The target is Co-chaperone DjlA N-terminal domain-containing protein.

Target sequence: MALWDRIKESAQAMQSQLEAKKNDLKSGAFRDASMAMCALVAAADGNIDPEERRKVAQLIATNEVLQNFPADDLRARFEANCDKLTADFDFGKVSILQEVAKAKKKPAEARAVIQIGIVIGGADGDFDKDEQAVVREACYTLGLPPHEFDL

Starting binder: SLREEIRRTLENLSPSKLNLYAYVASKMVDVEKYREKFEEFKRYMREGRYKEAAEALTDIIAAN

All structures and binding outcomes here are computed predictions, not measurements.

## Variant 1

Does I6S+L20Y+M28Q weaken the interaction? Binder I6, in helix 1, touches target W4. In helix 2, L20 meets target A11, M14 and Q15, and M28 meets L3, R6 and I7.

Result: No, predicted binding is essentially unaffected, and the starting design stays. S6 still touches target W4, Y20 loses Q15, and Q28 gives up I7 but hydrogen-bonds to R6. Gains and losses may cancel.

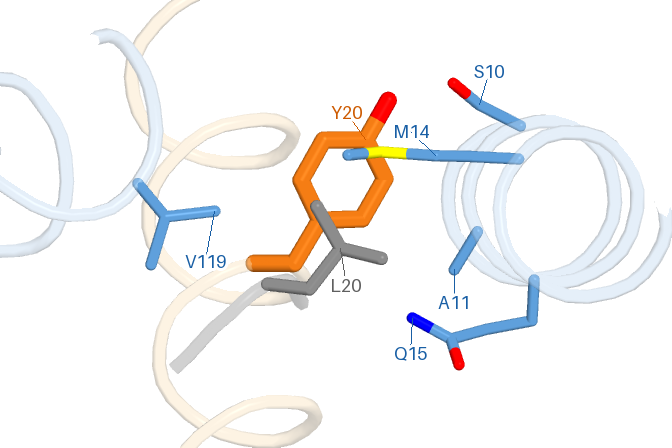
L20Y near target A11, M14 and Q15, with the old side chain gray, the new one orange and target residues blue. Here and below, any dashes link polar atoms that lie close in one sampled model; the text follows the consensus of the predictions, so the two can differ.

## Variant 2

Would ordering E5R+A25E+R46M give me a better binder? Binder E5 hydrogen-bonds to target W4 and pairs with K8, A25 grazes I7, and R46, in helix 3, pairs with E51.

Result: No, a far worse binder is predicted. No reliable pose emerges, but removing salt bridges and putting a charge beside hydrophobic target I7 are plausible causes.

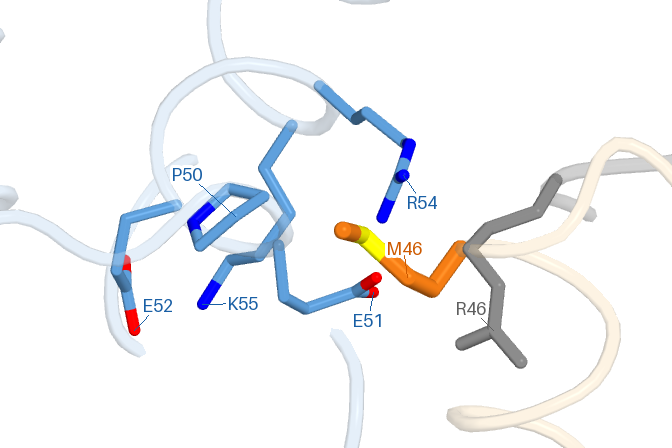
R46M, overlaid on the earlier pose, near target E51 and R54.

## Variant 3

What does K17R+Y23F do to binding? In helix 2, binder K17 touches target Q15 and forms a salt bridge with E19, while Y23 rests against M14, I118, G122 and F127.

Result: It leaves predicted binding about unchanged and is not kept. R17 preserves lysine's contacts, and F23 retains target I118 and F127, suggesting that the ring matters more than its hydroxyl.

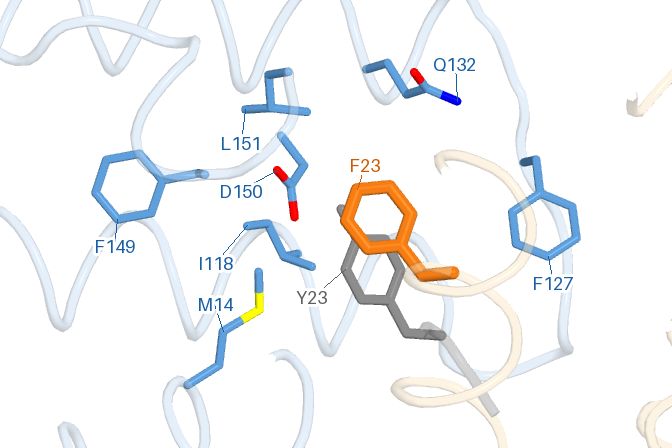
Y23F beside target M14, I118 and F127.

## Variant 4

I only have budget for improvements. Does I6Y+L20E+K42R qualify? Binder I6 touches target W4, L20 covers A11, M14 and Q15, and K42, in helix 3, pairs with D124 and D126.

Result: It doesn't; predicted binding drops sharply, with no dependable pose. Burying glutamate in leucine's largely nonpolar site may be costly, though no swap is isolated.

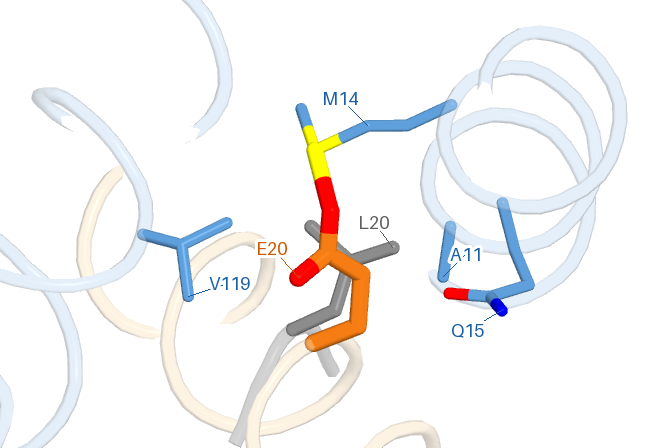
L20E near target A11, M14, Q15 and V119.

## Variant 5

Is K17R alone an upgrade? The binder's lysine contacts target Q15 and E19.

Result: No, more of a predicted sidegrade, and it is set aside. Arginine keeps both contacts, including the salt bridge, so either positive side chain seems to serve here.

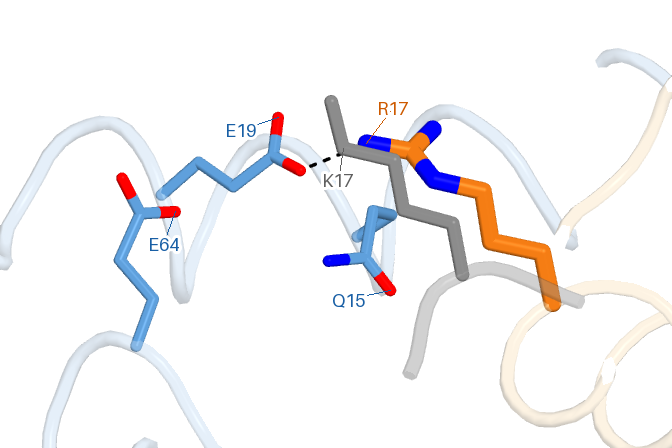
K17R near target Q15, E19 and E64.

## Variant 6

Does S16D+K17E+E39D weaken the interaction? Binder S16, in helix 2, grazes target T62 and N63, K17 pairs with E19, and E39, in helix 3, sits near the similarly charged D126.

Result: No, the modelled interaction tightens, and all three swaps carry forward. D16 hydrogen-bonds to target N63, despite nearby E64, and E17 to Q15. The shorter D39 makes no steady contact. New hydrogen bonds and reduced repulsion may outweigh the lost salt bridge.

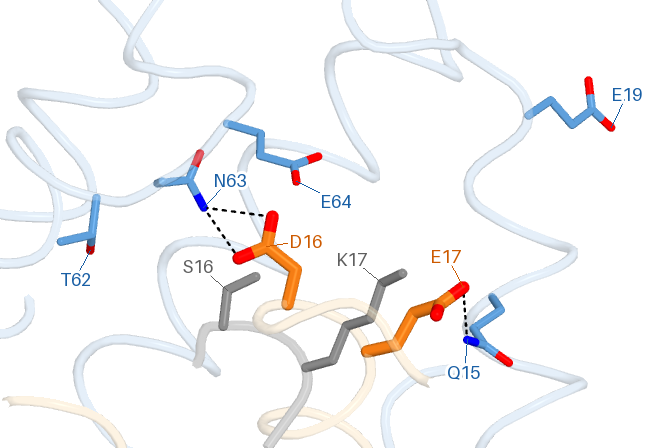
S16D+K17E near target Q15, E19, N63 and E64.

## Variant 7

Would E17R+M45T+T58V give me a better binder than the best design so far? Binder E17 hydrogen-bonds to target Q15, M45 in helix 3 brushes Q58, and T58 in helix 4 has no steady partner.

Result: Yes, a better binder is predicted, and all three are kept. R17 restores the salt bridge to target E19, T45 makes a backbone hydrogen bond with Q58, and V58 stays off the interface. Binder R46 also pairs with target E51. These polar contacts may share the credit.

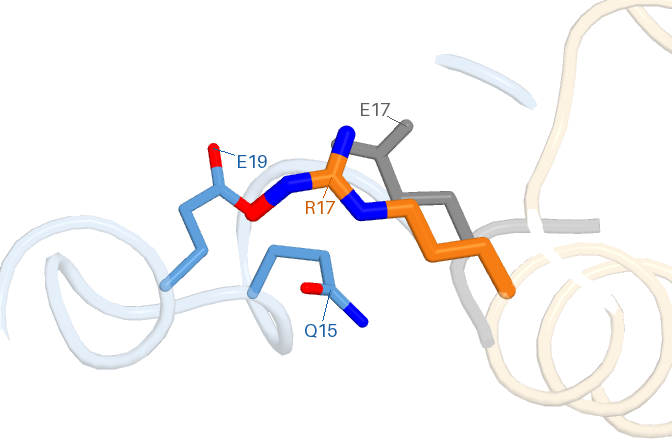
E17R beside target Q15 and E19.

## Variant 8

What does D16S do to binding? Binder D16 lies against target N63 and hydrogen-bonds to it.

Result: It impairs predicted binding, so D16 stays. Serine only skims that patch, and binder N19 and A22 lose target V119 and A123, respectively. Aspartate probably helps anchor helix 2.

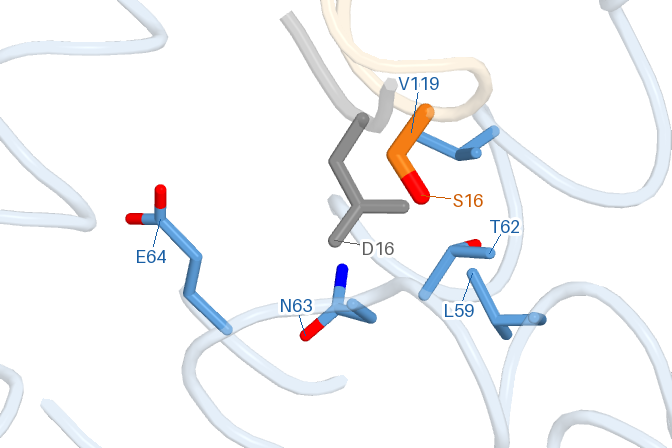
D16S near target T62, N63 and E64.

## Variant 9

Does S14N+T45M qualify for a budget limited to improvements? Binder S14 is a loop residue without steady target contact, and T45 has a backbone hydrogen bond with target Q58.

Result: It doesn't; computed binding falls steeply. N14 finds no partner, M45 loses the bond, and binder N19 and Y23 lose target V119 and G122. The binder may sit differently, though the starting design accommodates methionine and neither swap can be blamed alone.

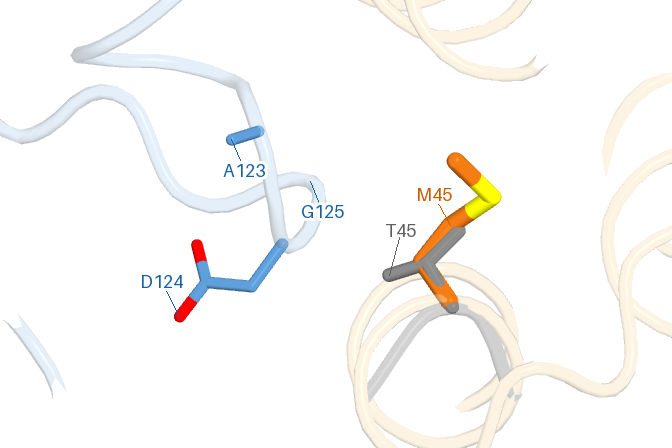
T45M near target A123, D124 and G125, with the old binder overlaid on the new pose.

## Variant 10

Is R8E+S14N an upgrade? Neither binder R8, in helix 1, nor S14 steadily touches the target.

Result: No, a predicted downgrade. E8 stays clear and N14 grazes target E64, while binder N19 and F41 lose target V119 and A123. S14N is shared with the previous setback and is therefore suspect, but its contacts offer little explanation.

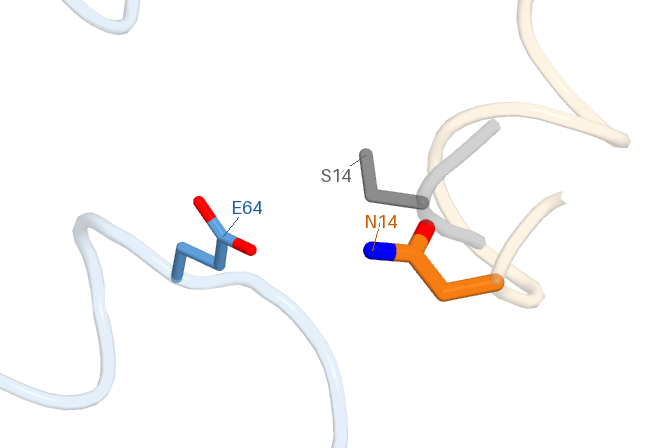
S14N near target E64.

## Variant 11

Does R17K+N19D+Y23N weaken the interaction? Along helix 2, binder R17 pairs with target E19, and N19 touches V119 and A123. Binder Y23 nestles against target I118, G122 and F127 and hydrogen-bonds to the backbone of F149 and D150.

Result: Yes, it greatly weakens the predicted interaction. K17 keeps only target Q15, D19 only A123, and N23 only G122. Lost aromatic packing, a lost salt bridge and a charge beside nonpolar residues could all contribute.

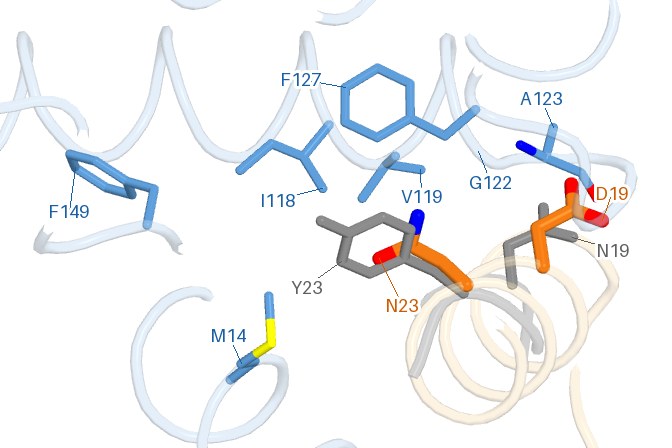
N19D+Y23N near target I118, V119, G122, A123 and F127.

## Variant 12

Would ordering R17K+V24P give me a better binder? Binder R17 contacts target Q15 and E19, and V24 sits against I7, S10 and A11.

Result: No, a much worse binder is expected. K17 loses target E19 and P24 loses A11. Proline lacks the backbone hydrogen a helix needs and may distort helix 2. It is the likelier culprit, since lysine and arginine are equivalent in variant 5.

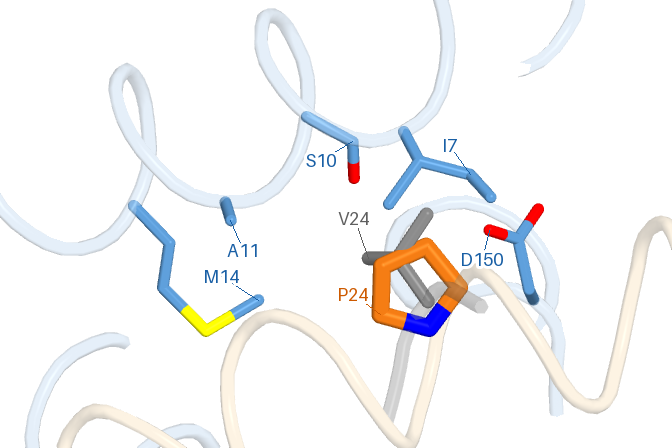
V24P beside target I7, S10 and A11.

## Variant 13

What does T9F+M28Y+I61F do to binding? Binder T9 touches target W4, M28 meets L3, R6 and I7, and I61, in helix 4, meets W4 and I7.

Result: It impairs modelled binding. F9 adds target K8, Y28 trades L3 for S10, and F61 keeps its partners. However, binder L2 loses target W4, and E5 loses its bonds to W4 and K8. The added rings may crowd this patch.

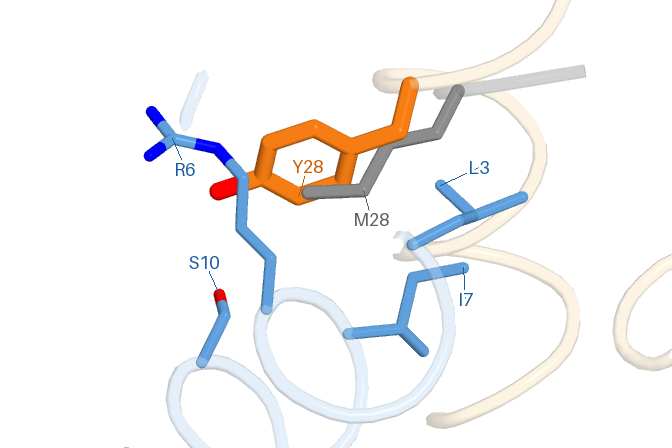
M28Y near target L3, R6, I7 and S10.

## Variant 14

If I pay only for improvements, does A25I qualify? Binder A25, in helix 2, scarcely reaches target I7.

Result: It qualifies; predicted binding goes up, and the swap is kept. Isoleucine now rests against target I7, probably filling a hydrophobic gap that alanine leaves open.

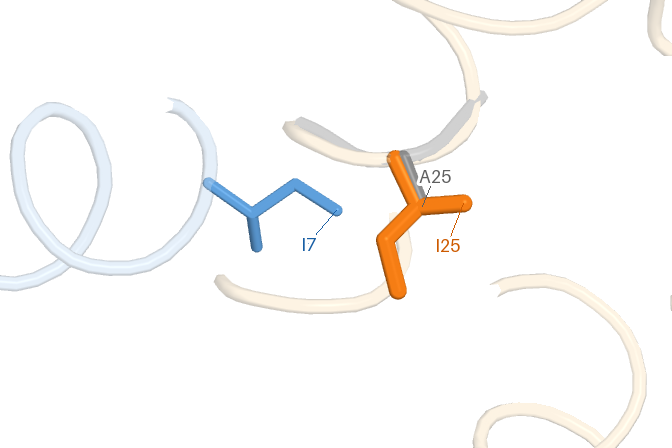
A25I beside target I7.

## Variant 15

Is I6Y+Y21F an upgrade? Binder I6 touches target W4, and Y21, in helix 2, lies against W4, I7, K8 and A11.

Result: No, a predicted downgrade. Both new residues keep the same partners, so the contacts do not explain it. Extra bulk at position 6 or the missing hydroxyl at 21 could matter.

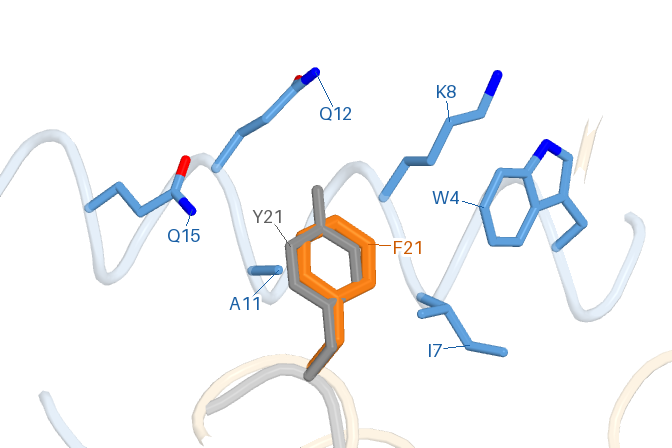
Y21F among target W4, I7, K8 and A11.

## Variant 16

Does R8E+K27R weaken the interaction? Binder R8 has no steady partner, while K27, in helix 2, touches target D150 and hydrogen-bonds to its backbone.

Result: No, the predicted interaction tightens, and both swaps carry forward. R27 keeps target D150 and adds a hydrogen bond to Q132, despite positive R136 nearby. E8 remains off the interface. Arginine's extra hydrogen-bond donors may help, though its effect is not isolated.

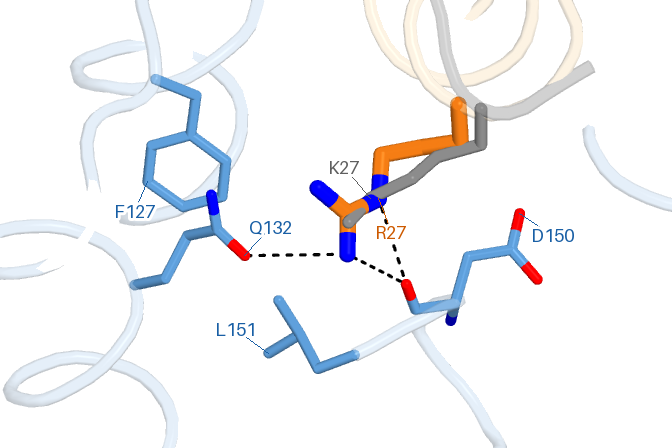
K27R near target F127, Q132 and D150.

## Variant 17

Would Y23I+F41W+I61V give me a better binder? Binder Y23 contacts target M14, I118, G122, F127 and the F149 backbone. Binder F41, in helix 3, brushes target A123, and I61 touches W4 and I7.

Result: No, a far worse binder is predicted. I23 reaches only target V119 and G122, W41 meets A123 and D124, and V61 keeps its partners. As in variant 11, losing the ring at position 23 is a likely contributor.

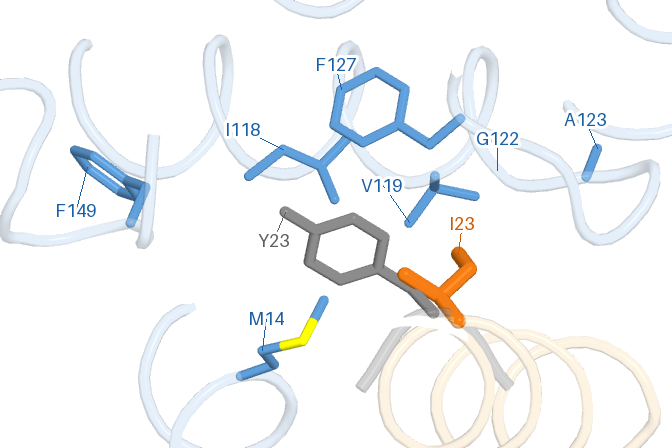
Y23I near target M14, I118, V119, G122 and F127.

## What does this target want?

The best design overall comes from variant 16 and carries R8E+S16D+K17R+A25I+K27R+E39D+M45T+T58V. Its interface is modelled with confidence, and it is predicted to bind far better than the start.

Final binder: SLREEIRETLENLSPDRLNLYAYVISRMVDVEKYREKFDEFKRYTREGRYKEAAEALVDIIAAN

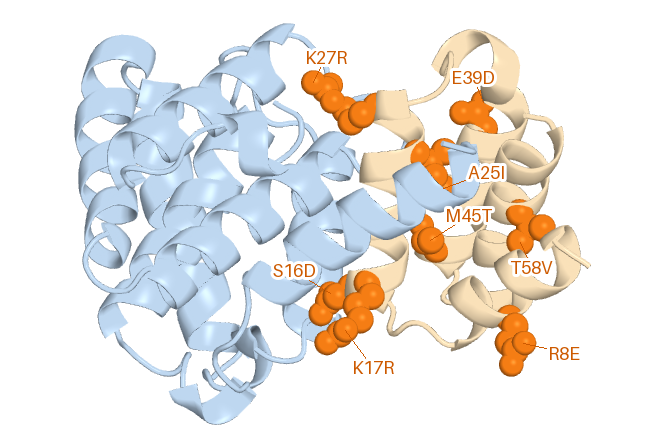
The final complex, with the target pale blue, the binder pale orange and changed side chains as orange spheres.

The predictions favor a binder whose helix 2 lays hydrophobic side chains along target W4, I7, A11 and M14. Binder L20, Y21, V24, I25 and M28 do this, supported by helix 1 and I61 around target W4. They also favor an aromatic ring at binder position 23, against target I118 and F127.

Around that core, the favored design matches polar partners: binder E5 with target K8, D16 with N63, R27 with Q132 and D150, K42 with D124 and D126, T45 with Q58, and R46 with E51. Binder R17 touches target Q15, though its E19 salt bridge is absent from the final model. Only D16 and I25 have benefits isolated by single swaps.

The predictions disfavor variants that remove the ring at 23, put acids at 20 or 25, place proline in helix 2, add rings around target W4 or include S14N. These warnings all come from combined swaps, so each remains an inference.